# Reading a minibinder's interface, swap by swap

The target is a bacterial nitrogen fixation protein.

Target sequence: MPERDMKSMCPSAQPEMTGSRVLGVVEGEAGARVRYLSKPLPVDGKVLNLVTPMRPTEVLRIAADCATTACTNFDGTHCTLVQRITRLLPPVVSTLPACHLRPTCRWWHQEKAEACMRCPQIVTTTVAPASVQREVAEPPHL

Starting minibinder: QTLEEMILRAMRRRFAGSSPRDMRRLVRRNPPTPESERAWLRLFRRLSARLYRELRRAAEEYRRARQ

Predicted complex (target, then binder):
């Protein structure tokens, strides 16, 4: 697989982004965890209507093409969001979750198991985030 | 388990302890259009009769406050 395809996907994206697909469903409130789908499914009107009036990324983890230079988390070489995730958040699983995105996932190829052990706790849009969640979400000052 | 079943289960769990105040907050955060209100009420009817009634009331209160 070409190296660019190995990092082609973001596992914490918005439904409008290129190549969007549903990665999983967020279950729970405090201590929320993503339940991953076994295969990718499209983000379409039916799916979006099922989560209304919530914002889609409060309930869904969505994967899409990594926007690289168009993403504020990208520093020219690395996704800094996953770097902050591995630095600031604890692991929440002890074995790699089954994940269909992994072969093309930027977070996996950058941070390997450390990213995947923390990934299930990530909610892309969090209402009233705690201070650590805000710090994780804060892009670097470049 | 289908994606729809996963989403409905997640939504039921998310709103299981919701109060009328929580419903009013939800509506303020997501102001309805006629189209979006129909979609939410259709969804919430599938979650529970109580949540449907509370959401409908919250949406009506929101519209009245804006008149």
């Amino acid at each position: 697989m070409p190296e660019r395809d190995m990092k082609s996907m973001c596992p914490s994206a918005q439904p409008e982004m290129t190549g969007s697909r549903v990665l999983g469903v967020v279950e729970g409130e405090a201590g929320a965890r993503v339940r991953y789908l076994s295969k990718p499914l499209p983000v379409d009107g039916k799916v979006l209507n099922l989560v209304t009036p919530m914002r889609p990324t409060e309930v869904l983890r969505i994967a899409a093409d990594c926007a690289t230079t168009a993403c504020t988390n990208f520093d020219g070489t690395h996704c800094t969001l996953v770097q902050r995730i591995t630095r600031l958040l604890p692991p929440v699983v002890s074995t790699l979750p089954a994940c269909h995105l992994r072969p093309t996932c930027r977070w996996w190829h950058q941070e390997k198991a450390e990213a995947c052990m923390r990934c299930p706790q990530i909610v892309t849009t969090t209402v009233a985030p705690a201070s650590v969640q805000r710090e994780v979400a804060e892009p670097p000052h470049l | 388990q289908t994606l729809e079943e996963m989403i409905l289960r997640a939504m039921r769990r998310r709103f299981a302890g919701s109060s009328p105040r929580d419903m009013r907050r939800l509506v303020r955060r997501n102001p309805p259009t006629p189209e979006s209100e129909r979609a939410w009420l259709r969804l919430f009817r599938r979650l529970s009769a109580r949540l449907y009634r509370e959401l409908r009331r919250a949406a009506e209160e929101y519209r009245r406050a804006r008149q």

Every structure and binding outcome here is computed, not measured.

## 1. G17R/L26Y

The binder's loop residue G17 has no stable partner, while its L26, in helix 2, rests on target P53. Would G17R/L26Y be predicted to mature affinity?

Result: Yes, predicted affinity improves, and this candidate becomes the working design. R17 forms a salt bridge with target E29, Y26 has no lasting contact here, and binder R46 gains a hydrogen bond to the backbone of target L50. The new charge pair plausibly helps, but neither swap is tested alone.

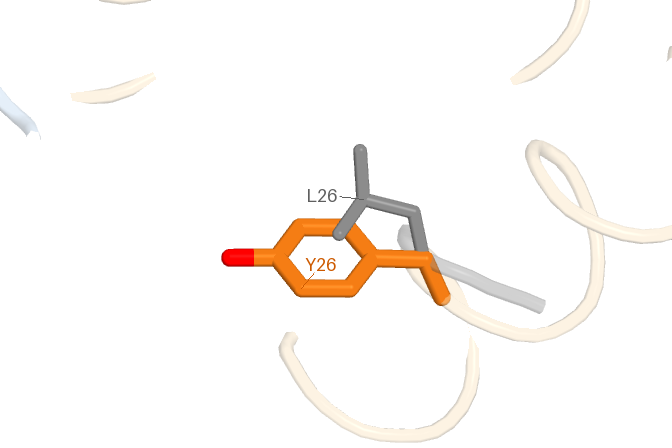
L26Y, with the old binder overlaid on the new pose: old side chain gray, new orange, and no target residue (otherwise blue) near enough to draw. Dashes in these pictures mark polar contacts in a single prediction; only those that persist from model to model count as bonds in the text.

## 2. Q1S/L43S

Binder Q1 hydrogen-bonds to target R35, and L43 in helix 3 lies against target P53 and M54. How would a version differing only by Q1S/L43S compare?

Result: Its predicted affinity is far lower. S1 loses its partner, while S43 hydrogen-bonds to the target backbone at L50 and T52. Polar bonds may be poor compensation for leucine's packing, though either swap could be responsible.

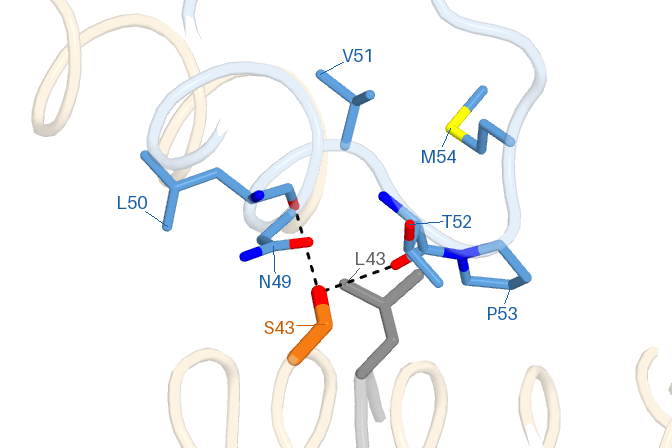
L43S beside the target stretch from N49 to M54.

## 3. M6L

M6, in binder helix 1, touches target V25, R35 and L37. What does M6L do to predicted affinity?

Result: It falls steeply. L6 keeps only target R35. Leucine is also hydrophobic, but its shorter, branched shape apparently cannot reach the nonpolar neighbours.

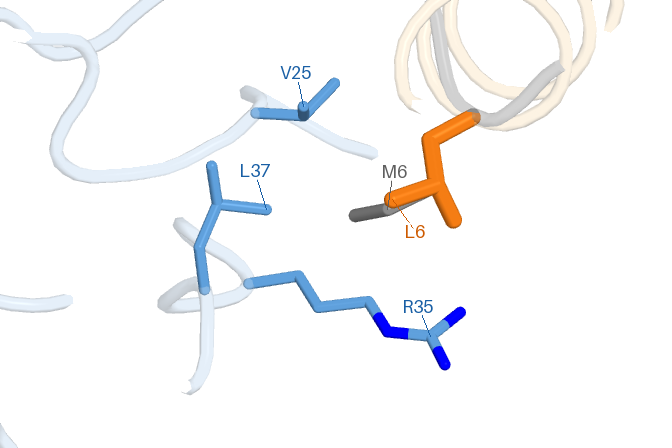
M6L with target V25, R35 and L37.

## 4. L8M

L8, also in binder helix 1, leans on target L50. Would L8M count as an affinity-maturing swap?

Result: Yes, modelled affinity improves, and the working design now carries L8M/G17R/L26Y. M8 still meets target L50, and binder E4 gains a salt bridge to target K46. Flexible methionine may let the helix settle more comfortably.

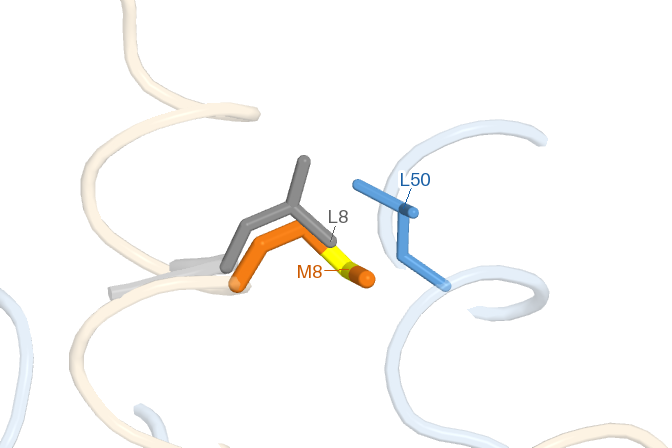
L8M beside target L50.

## 5. M11N

M11, in binder helix 1, nestles among target V51, M54 and V59. Imagine changing only this residue: how would M11N compare with the working design?

Result: Computed affinity is much lower. N11 retains target M54 and V59 but loses V51, and the binder moves. A polar amide probably suits this greasy patch poorly.

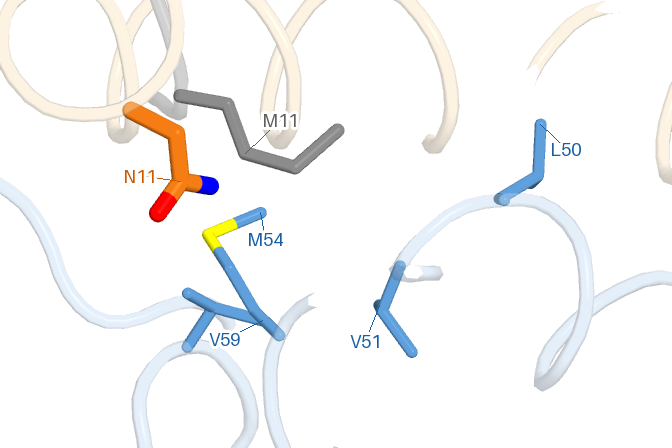
M11N with target L50, V51, M54 and V59.

## 6. M23I

M23, in binder helix 2, contacts target L142. How does predicted affinity respond to M23I?

Result: It holds about steady, and the swap is not kept. I23 lets go of the target, and binder E4 loses its bridge to target K46, suggesting that neither contact is essential.

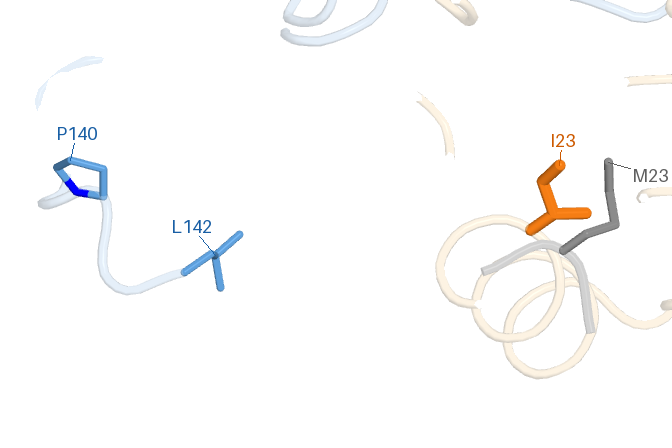
M23I near target P140 and L142.

## 7. M11N/L47T

Binder M11 covers target V51, M54 and V59, whereas L47 in helix 3 has no regular partner. Would M11N/L47T mature affinity?

Result: No, predicted affinity erodes badly. The binder repositions, N11 only grazes target M54 and V59, and T47 stays unengaged. M11N is costly enough alone that the effect of L47T cannot be read.

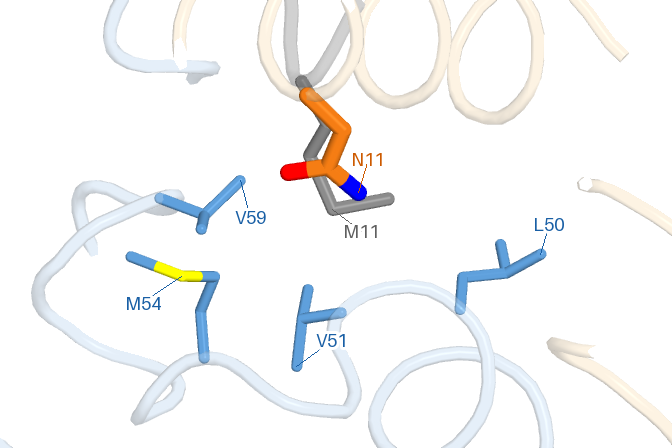
M11N amid target L50, V51, M54 and V59.

## 8. W40V

W40, in binder helix 3, spans target P53, M54 and P139. How would an otherwise identical binder with W40V compare?

Result: Its expected affinity is far lower. In an altered pose, V40 touches target T52 and P53 but misses M54 and P139. Valine seems too small to replace the broad indole ring.

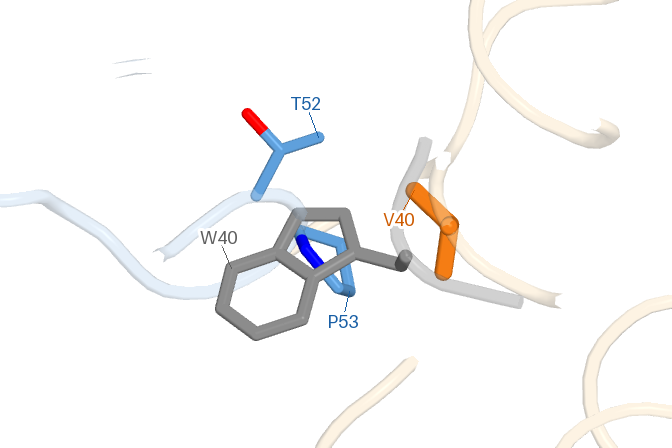
W40V with target T52 and P53, the old binder overlaid on the new pose.

## 9. F15L

F15, in binder helix 1, presses against target M54, P139 and L142. Which way does predicted affinity go with F15L?

Result: It drops sharply. L15 finds no lasting partner, and the binder reseats. The aromatic ring probably fills a space between these residues that leucine cannot.

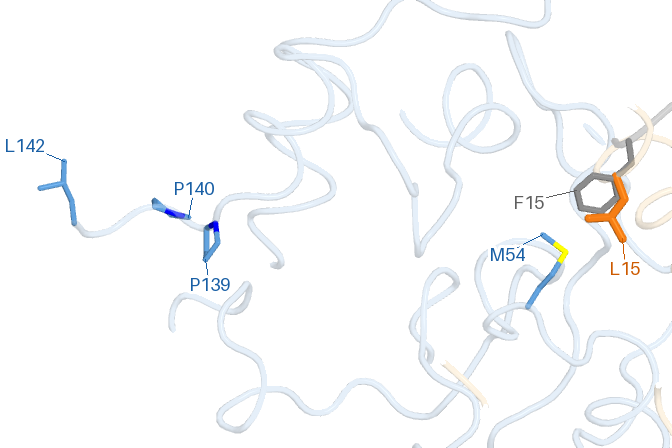
F15L with target M54, P139, P140 and L142.

## 10. A10W

A10, in binder helix 1, just brushes target V25, V26 and E27. Is A10W an affinity-maturing swap?

Result: No, it severely erodes modelled affinity. W10 reaches target V25, V26, M54, E58 and V59, but the binder moves. Its M11 loses target V59, and its R14 loses a hydrogen bond to the backbone of target E58. The bulky ring likely crowds out useful neighbours.

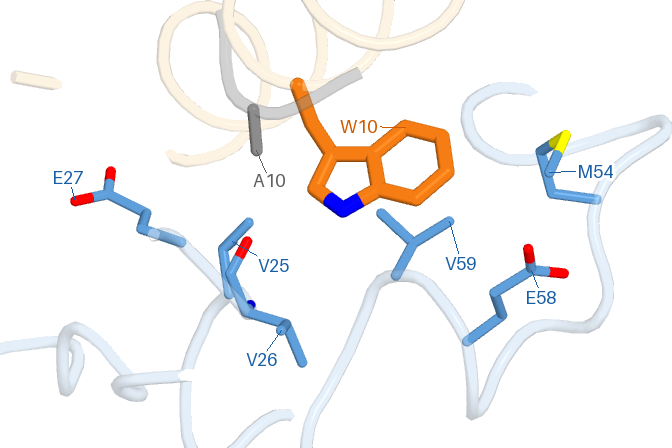
A10W with target V25, V26, E27, M54, E58 and V59.

## 11. M11N/W40V

Binder M11 and W40 share target M54, the former also touching target V51 and V59, the latter P53 and P139. How would a version with M11N/W40V compare?

Result: Predicted affinity is much lower. With the binder displaced, N11 skims target M54 and V59, and V40 holds only target P53. Lost hydrophobic packing is the likely cause, as with each swap alone.

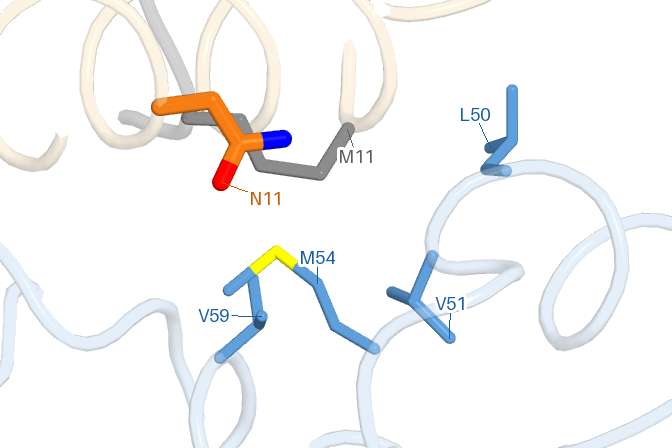
M11N near target L50, V51, M54 and V59.

## 12. W40L

Return to binder W40, lying across target P53, M54 and P139. What happens to predicted affinity with W40L?

Result: It falls, though less than with valine. The binder shifts, and L40 keeps only target P53. Leucine's extra bulk may soften the loss, but its contacts do not show how.

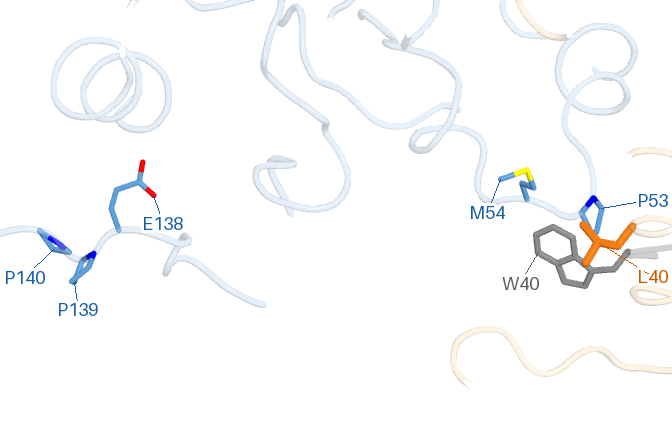
W40L with target P53, M54 and E138 to P140.

## 13. A10W/F44Y

Binder A10 lightly touches target V25, V26 and E27, and F44 in helix 3 grazes target L142. Would A10W/F44Y mature affinity?

Result: No, computed affinity erodes greatly. W10 again spreads over the target as the binder moves, while Y44 only brushes target P53 and M54. Crowding by tryptophan could explain the loss, leaving tyrosine's effect unclear.

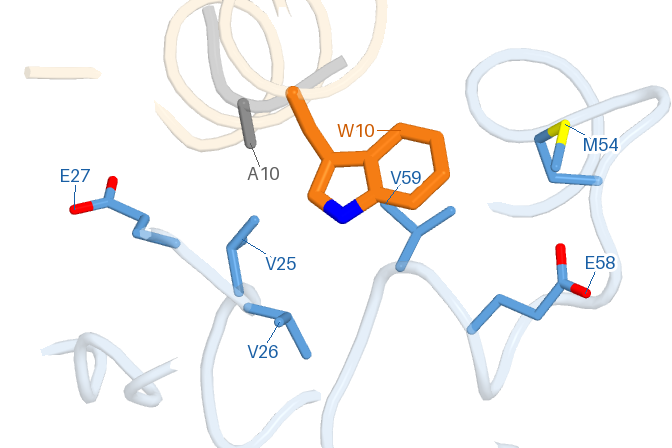
A10W among target V25 to E27, M54, E58 and V59.

## 14. A39L/L47T

In binder helix 3, A39 sits against target P53, and L47 has no consistent contact. How would a candidate with A39L/L47T compare?

Result: Its modelled affinity is far lower. Neither new residue engages, the pose changes, and binder F15 loses target M54. Leucine may be too large here, or threonine may weaken the helix; neither is tested alone.

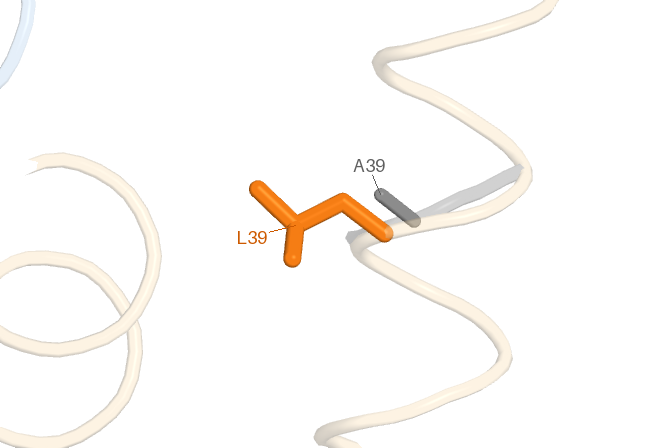
A39L, the old binder overlaid on the new pose, with no target residue near enough to draw.

## 15. Y26R

In the working design, Y26 of helix 2 now lies on target E138 and P139 and hydrogen-bonds to that glutamate's backbone. How does Y26R change predicted affinity?

Result: It falls heavily. R26 forms a salt bridge with target E58 and contacts target P53 and M54, while binder A39 and L43 lose P53 in the rearranged complex. Arginine appears to compete with helix 3 for the same surface.

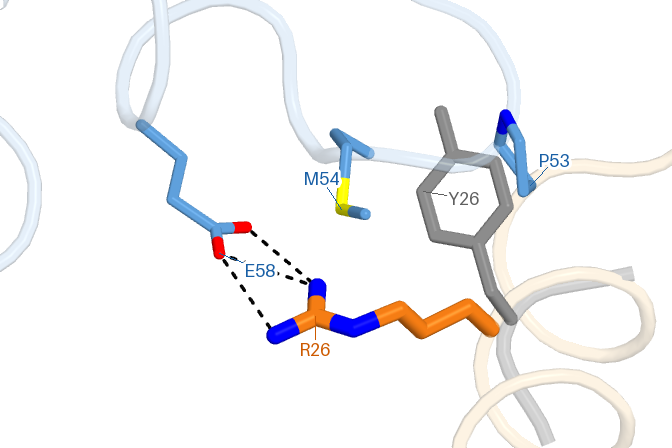
Y26R with target P53, M54 and E58, the old binder overlaid on the new pose.

## 16. M11D

Consider binder M11 again, set among target V51, M54 and V59. Would M11D be affinity-maturing?

Result: No, predicted affinity erodes. The binder moves, and D11 merely skims target M54. A short, charged group probably fits this nonpolar patch badly, though the contacts do not explain why it costs less than asparagine.

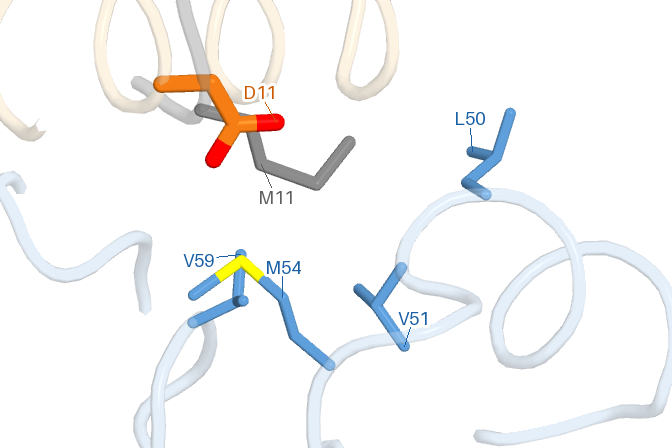
M11D with target L50, V51, M54 and V59.

## 17. M6L/M11N

Binder M6 reaches target V25, R35 and L37, and binder M11 reaches target V51, M54 and V59. Where would M6L/M11N stand against the working design?

Result: Expected affinity is lower. In a changed pose, L6 retains only target R35, and N11 scarcely meets target M54. Reduced packing likely accounts for the decline, but not for its being milder than with either swap alone.

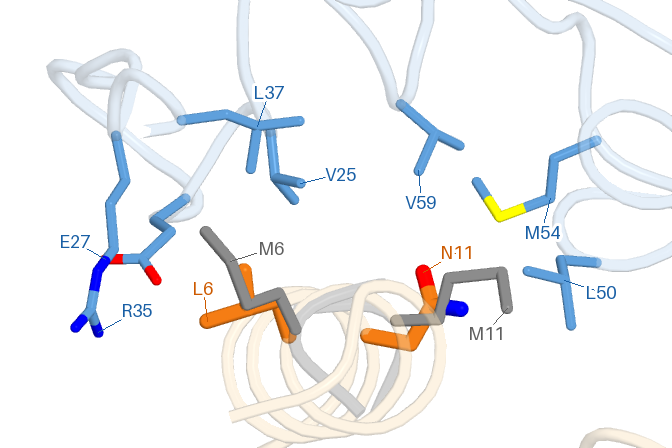
M6L/M11N with target residues including V25, R35, L37, M54 and V59.

## 18. F15L/L43A

Binder F15 contacts target M54, P139 and L142, while binder L43 contacts target P53 and M54. What becomes of predicted affinity with F15L/L43A?

Result: It falls. The binder reseats, L15 only brushes target M54, and A43 disengages. Smaller side chains probably leave this surface poorly covered, although why F15L alone fares worse is unexplained.

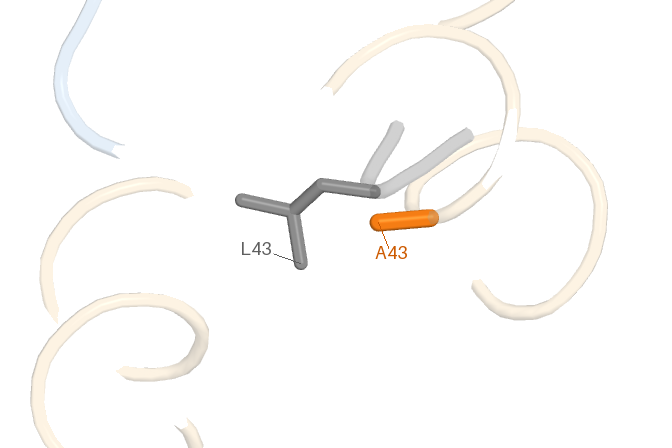
L43A, the old binder overlaid on the new pose, with no target residue within drawing range.

## 19. E4Q/M8S

Binder E4 and M8, in helix 1, both touch target L50, and E4 also forms a salt bridge with target K46. Would E4Q/M8S mature affinity?

Result: No, predicted affinity erodes sharply. Neutral Q4 keeps target L50 but loses the bridge, and S8 loses its contact. Candidate 6 tolerates losing that bridge, which hints at M8S, but the two swaps are not separated.

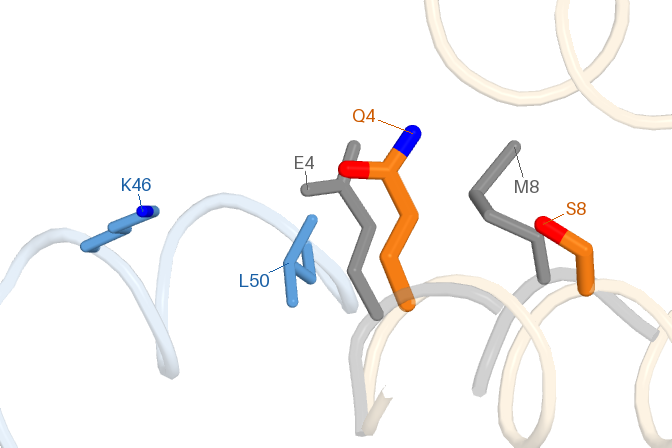
E4Q/M8S with target K46 and L50.

## What the predictions favor

The best design is candidate 4, carrying L8M/G17R/L26Y. Its interface is confidently modelled, and it is predicted to bind far better than the start.

Final sequence: QTLEEMIMRAMRRRFARSSPRDMRRYVRRNPPTPESERAWLRLFRRLSARLYRELRRAAEEYRRARQ

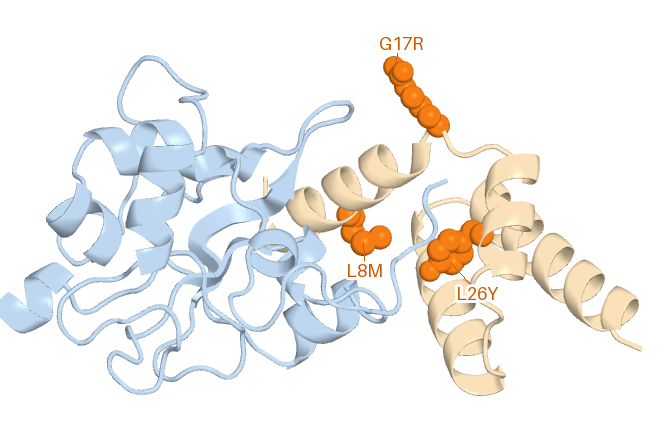
The final complex, target pale blue and binder pale orange, with the side chains changed by L8M/G17R/L26Y as orange spheres.

The predictions favor long, flexible hydrophobic side chains along binder helix 1: M6 against target V25 and L37, M8 against target L50, and M11 among target V51, M54 and V59. They favor large aromatics at binder positions 15 and 40, each linking target M54 to P139.

With less certainty, they support binder A39 and L43 against target P53, binder Y26 beside target E138 and P139, and binder R17 opposite target E29. Binder position 23 tolerates isoleucine.

They disfavor leucine at binder position 6, short polar or charged residues at 11, and smaller aliphatic replacements at 15 or 40. They also disfavor tryptophan at 10 and arginine at 26, whose new contacts appear to come at the expense of those their neighbours already make.